Student: The target is the DnaA protein helix-turn-helix from Pedobacter: MKNIKEYKSIKTYTADLQLSRLELITDFVVYEYKIDRAELFSRTRKRVISEARRKIAFLGRMFYNISGDIIAKYLHVNNEWICQLIYTAWDYVSVDKEYYEEIQKLMVKLQMYHNVTLKPLI

The starting nanobody, numbered sequentially along its chain, is: QVQLVESGGGLVQAGGSLRLSCVVSGSTSGVKMMGWYRQAPGKQRELVAAIFKGGFTLYVDSVKGRFTISKDNAKKTVYLQMNSLKPEDTADYFCNLKRGKSSDDGVWGQGTQVTVSS

Modelled complex:
């Protein structure tokens, strides 16, 4: 009983935690690919920015299980576009060895960054 | 519709092994990824291992080399072989199936508890 209430209380904080993890992924992707952070949240359709958005959305969805709604709001895009970005990332990682290896490298680096940066603050 | 049923959880001593199973009932059309996630008390549900449509696998560093995700398409079942279990592996383990264009979290099972005693 107490654990159920505790889990529900933690779920109330979940959105802030998910946004914090999206910020962590974003910082990482911006640095790794040397992109302009402000353009991620703009209306630009530049390929390098669209690819960065795809990676942020996919890593957030897969690694942290962040909902598409939160990712869409974070990136200032509609839900349908986020679903397309994530959908294509799943296809790419399934058939393109080079894309899979890139995602695998990013996950390793992100986990190292997570372990150093996200010490418990509860 | 699609349902996931996990099994194989339990109490095990540190260093022991467990094999989790996740049986899919219903259509597997459009499945992009199946994964195992875990949730310890006070924490968010986080990825443990994933297997993609094309057969590629991913693992978080804390389980790499100890856990193996695999699938049997004929049985519509995904497995998580868990070796060299540690107390920090104690959690509810959830199977998840992701199909693509939905903003939802995909399909989840009810979970199976794994408890590793020292």
């Amino acid at each position: 009983m107490k654990n159920i209430k505790e889990y529900k209380s933690i779920k109330t904080y979940t959105a802030d935690l998910q946004l914090s993890r999206l910020e962590l992924i974003t910082d990482f992707v911006v640095y790794e690919y040397k992109i302009d952070r402000a353009e991620l949240f703009s209306r630009t359709r530049k390929r390098v920015i669209s690819e960065a958005r795809r990676k942020i959305a996919f890593l957030g969805r897969m690694f942290y299980n962040i909902s598409g709604d939160i990712i869409a709001k974070y990136l200032h895009v509609n839900n349908e576009w986020i679903c397309q970005l994530i959908y294509t990332a799943w296809d790419y990682v399934s058939v393109d060895k080079e894309y899979y290896e890139e995602i695998q490298k990013l996950m390793v680096k992100l986990q190292m960054y997570h372990n150093v940066t996200l010490k418990p603050l509860i | 519709q699609v349902q996931l049923v996990e099994s194989g959880g339990g109490l095990v001593q540190a260093g022991g092994s467990l094999r989790l199973s996740c049986v899919v009932s219903g259509s597997t059309s459009g499945v992009k990824m199946m994964g195992w996630y875990r949730q310890a008390p006070g924490k968010q549900r986080e990825l443990v291992a994933a297997i993609f449509k094309g057969g590629f696998t991913l693992y978080v560093d804390s389980v790499k080399g100890r856990f193996t995700i695999s699938k049997d398409n004929a049985k519509k079942t995904v497995y998580l072989q868990m070796n060299s279990l540690k107390p920090e592996d104690t959690a509810d383990y959830f199977c998840n199936l992701k199909r693509g264009k939905s903003s939802d979290d995909g399909v989840w099972g009810q979970g199976t508890q794994v408890t590793v005693s020292s």

Tutor: All structures and outcomes here are computed predictions, and no binding has been measured.

Student: What happens with K53H and G54L in the binder's CDR2? Both original residues only graze the target's S94.

Tutor: The mutant underperforms the starting design in silico and has no reliable pose. Leucine may crowd a turn suited to glycine, but the two replacements cannot be judged separately. The starting design remains the reference, the best so far.

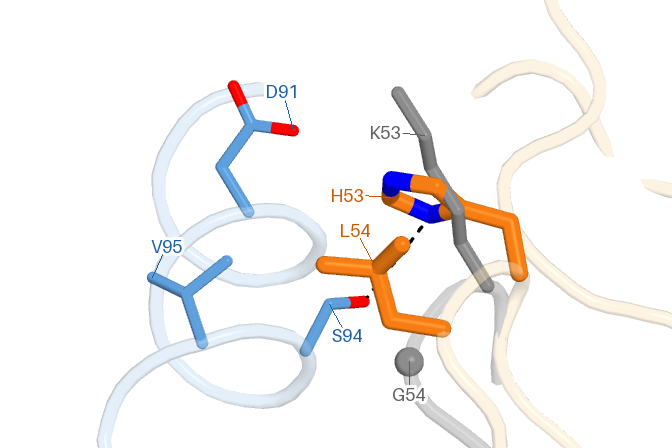
G54L and K53H near the target's D91, S94 and V95, with old side chains gray, new ones orange and target residues blue. Throughout, dashed lines are the polar contacts of just the one model drawn; the text goes by what most predictions agree on, which may be fewer bonds.

Student: What about G106D in CDR3, where the glycine just brushes the target's R61?

Tutor: It outperforms the reference by a wide margin in silico and takes its place. D106 forms a salt bridge with R61, the pose shifts, and the backbone of the binder's G100 and K101 hydrogen-bonds to the same arginine. The binder's K32 loses the target's Y87, but pairing opposite charges probably anchors CDR3 well enough to compensate.

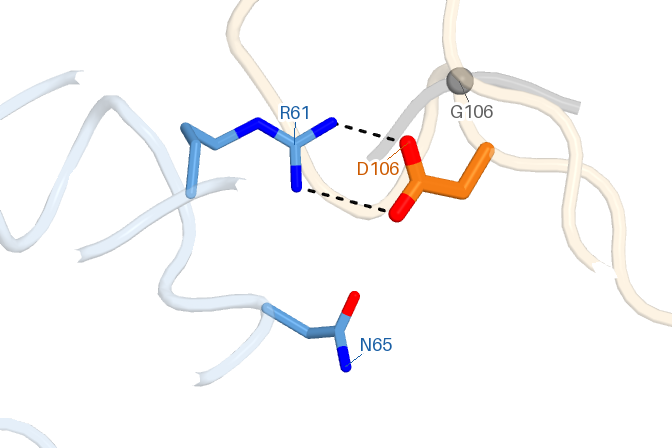
G106D with the target's R61 and N65.

Student: In CDR2, F56 rests against the target's S94, K97 and Y100. How does F56Y fare?

Tutor: In silico it underperforms badly, with no dependable pose. The only addition is a hydroxyl, so the ring may occupy a snug spot with no room or partner for a polar tip.

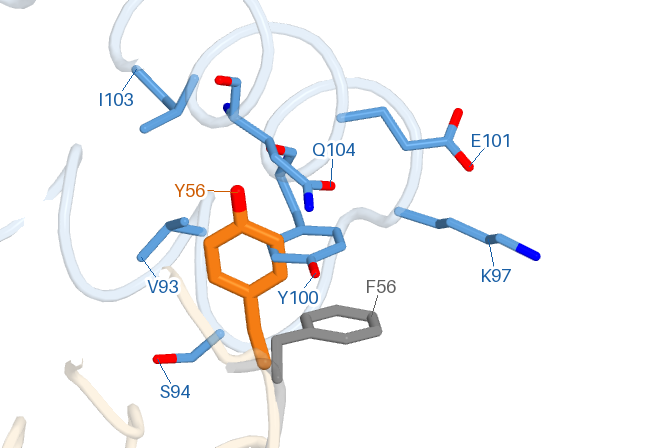
F56Y overlaid on the earlier pose, with the target's S94, K97 and Y100.

Student: Next door, T57 hydrogen-bonds through its backbone to the target's Y100. What does T57F do?

Tutor: This mutant falls far below the reference in silico. The backbone bond survives, while the binder's framework Y37 loses its hydrogen bond to the target's N65. A large ring may disturb how the binder sits, though the contacts say little about why the drop is so steep.

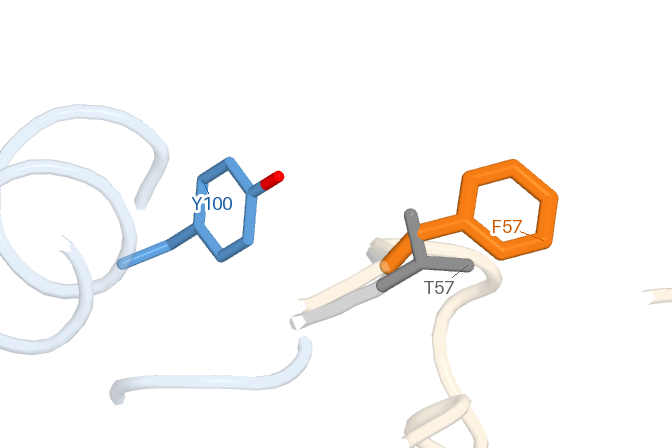
T57F with the target's Y100.

Student: And K53T with G100V? The binder's K53 skims the target's S94, and its G100, in CDR3, makes that backbone bond to R61.

Tutor: The pair heavily underperforms in silico, and no trustworthy pose emerges. Valine branches close to the backbone and might distort CDR3, but losing the lysine could equally be responsible.

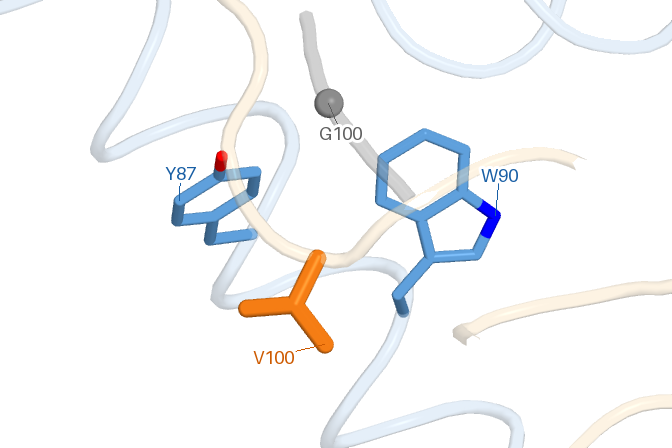
G100V overlaid on the earlier pose, with the target's Y87 and W90.

Student: Consider K101S with D106N. The binder's K101 makes backbone bonds to the target's R61 and G68, forms a salt bridge with D69 and touches C83. Its D106 pairs with R61.

Tutor: Together they underperform by a long way in silico. S101 keeps G68 and C83 but loses R61 and D69, and N106 merely leans on R61. The missing salt bridges are a likely cause, though this mutant cannot say which matters more.

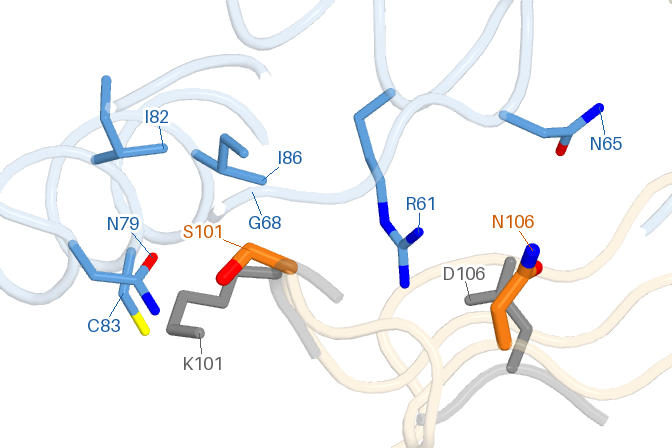
K101S and D106N with the target's R61, G68 and C83.

Student: What if that same lysine, with its links to R61, G68, D69 and C83, is replaced alone, as K101P?

Tutor: That outperforms the reference in silico and is carried forward. Proline keeps both backbone bonds and nestles against the target's C83, I86 and Y87. Its compact nonpolar ring probably suits that patch and stiffens the loop. The D69 salt bridge proves dispensable here, which casts suspicion on D106N in the previous mutant.

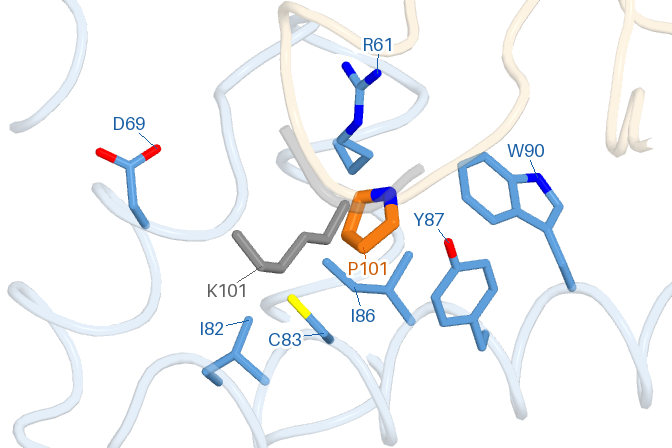
K101P with the target's R61, C83, I86 and Y87.

Student: Back in CDR2, G54 still only grazes the target's S94. What comes of G54D?

Tutor: It underperforms sharply in silico. The pose moves, D54 finds no lasting contact, and the binder's F56 loses the target's K97. A negative charge may be unwelcome near the target's acidic D91.

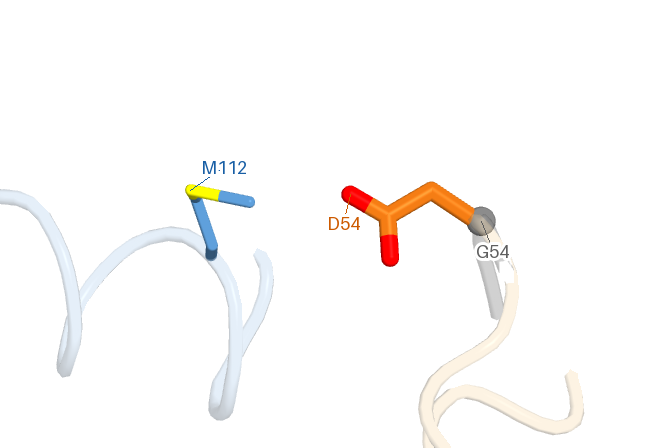
G54D, with the old binder overlaid on the new pose and the target's M112.

Student: S102 in CDR3 also hydrogen-bonds through its backbone to the target's R61. Does S102P change things?

Tutor: The mutant substantially underperforms in silico. P102 makes no steady contact, and the binder's G100 and P101 lose their backbone bonds to R61 too. A second consecutive proline probably bends the loop out of the shape that cradles the arginine.

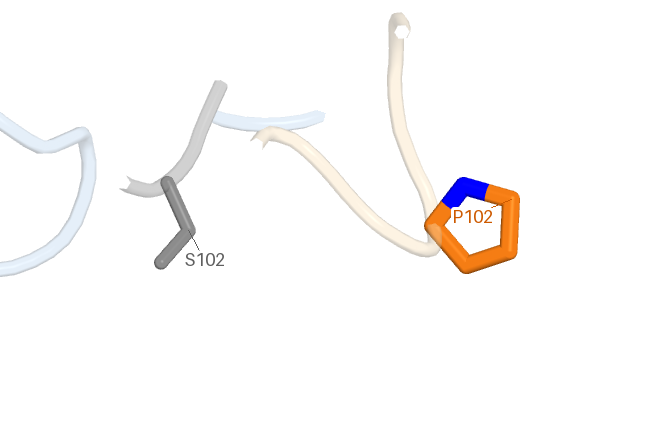
S102P, with the old binder overlaid on the new pose and no target residue near enough to draw.

Student: How about R99S with S103N in CDR3? R99 hardly reaches the target's Y87, while S103 touches S67 and bonds to it through the backbone.

Tutor: They come out level in silico, so the reference stays. S99 still only skims Y87, and N103 keeps the same contacts with S67. Neither side chain seems to contribute much.

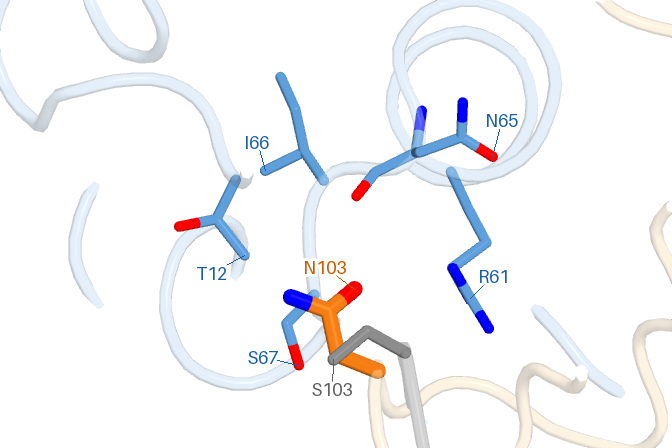
S103N with the target's R61, N65 and S67.

Student: And G54N, at the binder glycine beside the target's S94?

Tutor: It matches the reference in silico and is not kept. N54 lies against S94 and hydrogen-bonds to its backbone, but the binder's F56 lets go of S94 and K97, so gains and losses may cancel. Asparagine is about the size of aspartate, which suggests charge was the trouble with G54D.

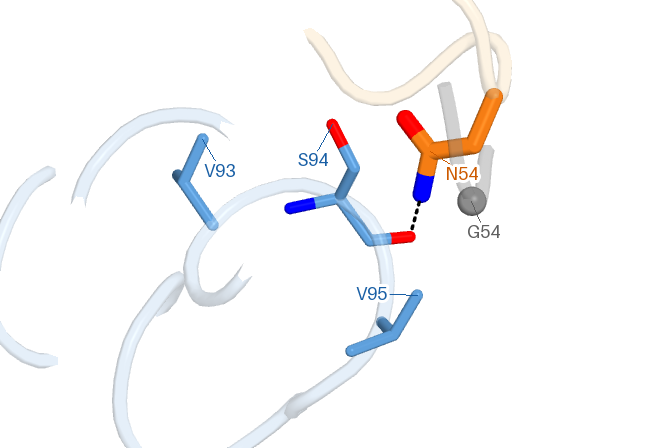
G54N with the target's V93, S94 and V95.

Student: K98 in CDR3 touches the target's R61 and W90 and hydrogen-bonds to N65, with its positive charge close to the arginine's. What does K98Y give?

Tutor: A mutant that greatly underperforms in silico. Tyrosine removes the like-charge pairing and keeps the other contacts, while the binder's M33 loses W90. The contacts do not really explain this result; perhaps a slender, flexible chain fits better than a rigid ring.

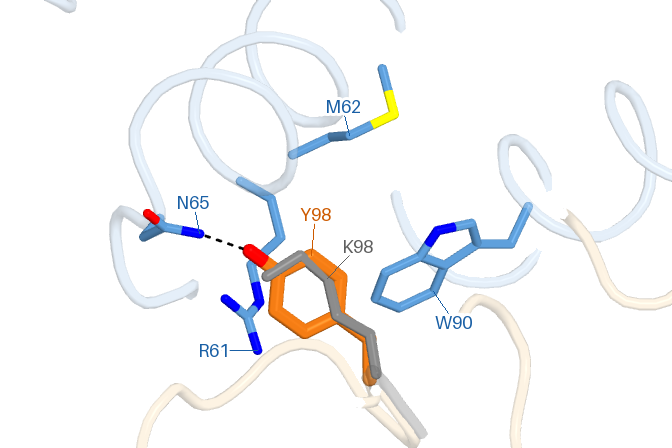
K98Y with the target's R61, N65 and W90.

Student: What about S102H, at the binder serine whose backbone bonds to R61?

Tutor: In silico it performs on a par with the reference, which stays. H102 keeps that bond, touches the target's G68, D69 and C83, and hydrogen-bonds to the D69 backbone. The extra contacts bring no advantage, so backbone shape probably matters most here.

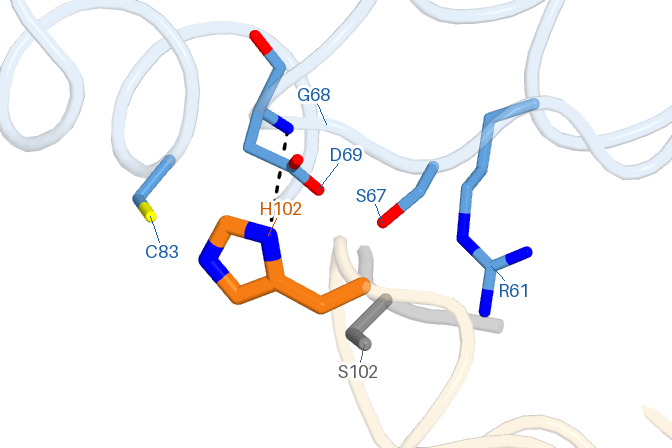
S102H with the target's R61, G68, D69 and C83.

Student: And T57I, where the binder's threonine has its backbone bond to the target's Y100?

Tutor: The two are about even in silico, and the reference is unchanged. I57 preserves the bond. Isoleucine is branched like threonine and smaller than phenylalanine, so the position seems to accept moderate bulk and to need no hydroxyl.

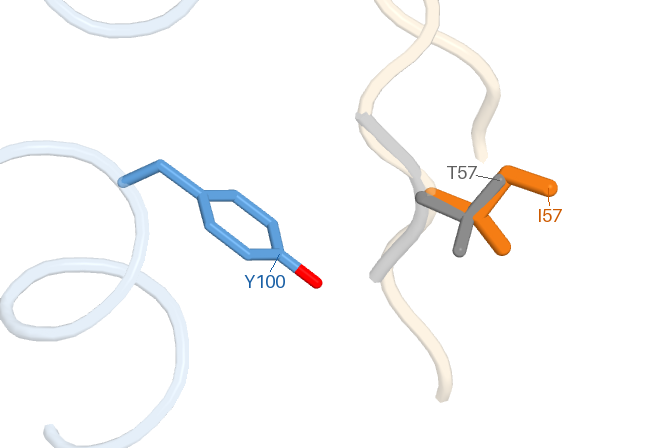
T57I with the target's Y100.

Student: Suppose T57S is combined with G100F. The binder's T57 bonds to the target's Y100 and its G100 to R61, both through the backbone.

Tutor: This pair outperforms in silico and becomes the reference. Both bonds persist, and in CDR2, F52 gains the target's S94 while L58 gains M62 and Y100. Closer CDR2 packing may be the benefit, but neither replacement can take the credit alone. Position 100 evidently has room for a ring, so size alone is unlikely to explain the G100V mutant.

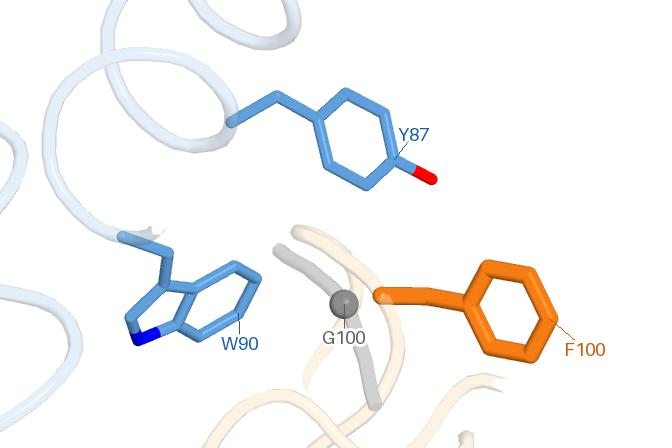
G100F with the target's Y87 and W90.

Student: The binder's F56 now lies against the target's S94, V95, K97 and Y100. How does F56Y do in this setting?

Tutor: Again it underperforms severely in silico and yields no credible pose. The same result in two backgrounds strengthens the inference that the hydroxyl does not fit.

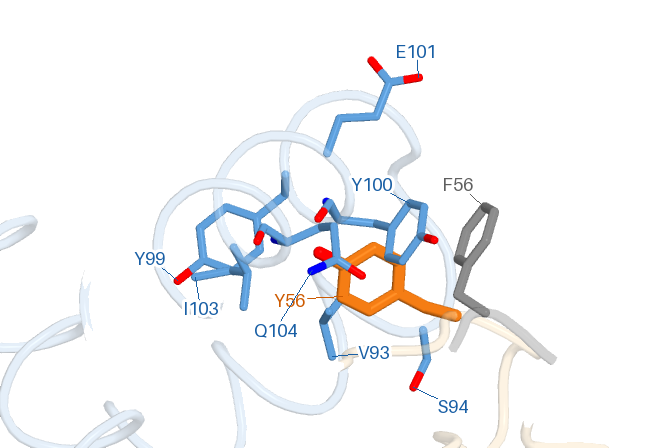
F56Y overlaid on the earlier pose, with the target's V93, S94 and Y100.

Student: What about P101K with D106G? The binder's P101 bonds to R61 and G68 and packs against C83, I86 and Y87, and its D106 has the salt bridge with R61.

Tutor: The mutant drastically underperforms in silico, with no convincing pose. It undoes two replacements that each helped when introduced alone, so CDR3 probably loses both its nonpolar seat and its charge anchor.

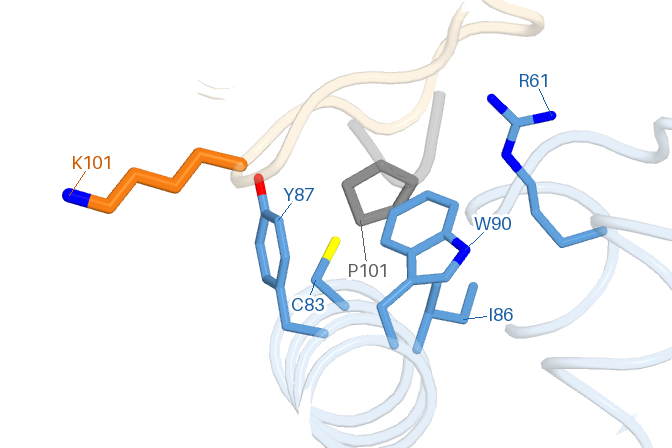
P101K overlaid on the earlier pose, with the target's R61, C83, I86 and Y87.

Student: And P101Y alone, at that same proline on the target's C83, I86 and Y87?

Tutor: It trails the reference by a large margin in silico. Y101 only brushes those residues and R61, and the backbone bonds to R61 and G68 disappear. In the binder's framework, D61 and K64 also lose contacts. Tyrosine is probably too large for the patch and lacks proline's hold on the loop.

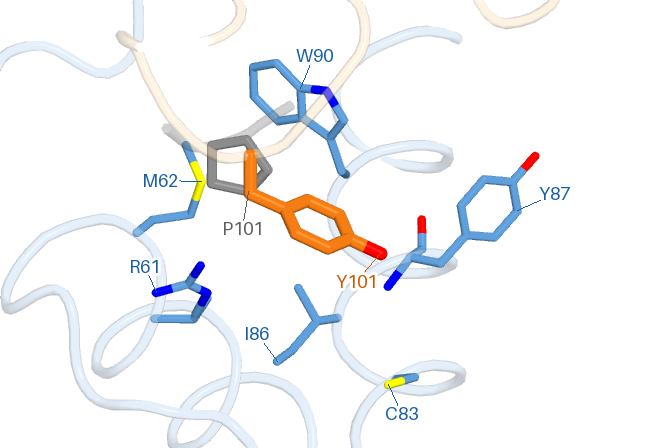
P101Y, with the old binder overlaid on the new pose and the target's R61, C83, I86 and Y87.

Student: How does F56L fare, given the binder ring's contacts with S94, V95, K97 and Y100?

Tutor: In silico it underperforms by a wide gap. L56 keeps the target's S94 and Y100 but loses V95 and K97. Being nonpolar is apparently not enough: leucine seems too small to cover the surface that phenylalanine does.

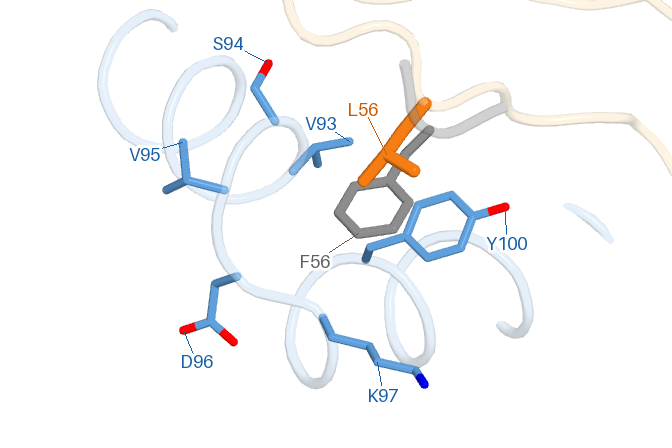
F56L with the target's S94, V95, K97 and Y100.

Student: Which design is best overall?

Tutor: The one carrying G106D, K101P, T57S and G100F. It far outperforms the starting design in silico, with a confidently predicted interface: QVQLVESGGGLVQAGGSLRLSCVVSGSTSGVKMMGWYRQAPGKQRELVAAIFKGGFSLYVDSVKGRFTISKDNAKKTVYLQMNSLKPEDTADYFCNLKRFPSSDDDVWGQGTQVTVSS

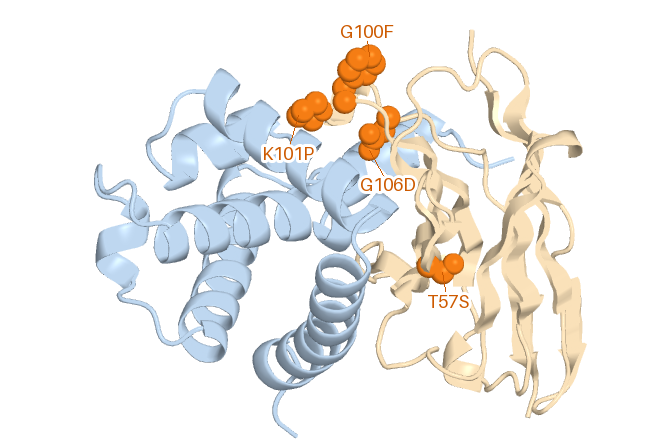
The final complex, with the target pale blue, the binder pale orange and side chains that differ from the start as orange spheres.

Student: What does this target want from a binder?

Tutor: The predictions favor a CDR3 shaped around the target's R61, with aspartate at binder position 106 for the salt bridge and the backbone of 100 to 102 supplying hydrogen bonds. Proline at 101 suits the target's C83, I86 and Y87, and lysine at 98 is preferred over tyrosine despite its charge.

In CDR2, they favor phenylalanine at 56, against the target's S94, V95, K97 and Y100. The binder's F52 and L58 add nonpolar packing around the target's M62, W90 and Y100, and its K32 pairs with D91, though none of those three is varied. Serine at 57 and phenylalanine at 100 are supported only as a pair.

The predictions argue against tyrosine or leucine at 56, aspartate at 54, phenylalanine at 57, tyrosine at 101 and proline at 102. Both mutants that give up D106 also do poorly, although each carries a second replacement.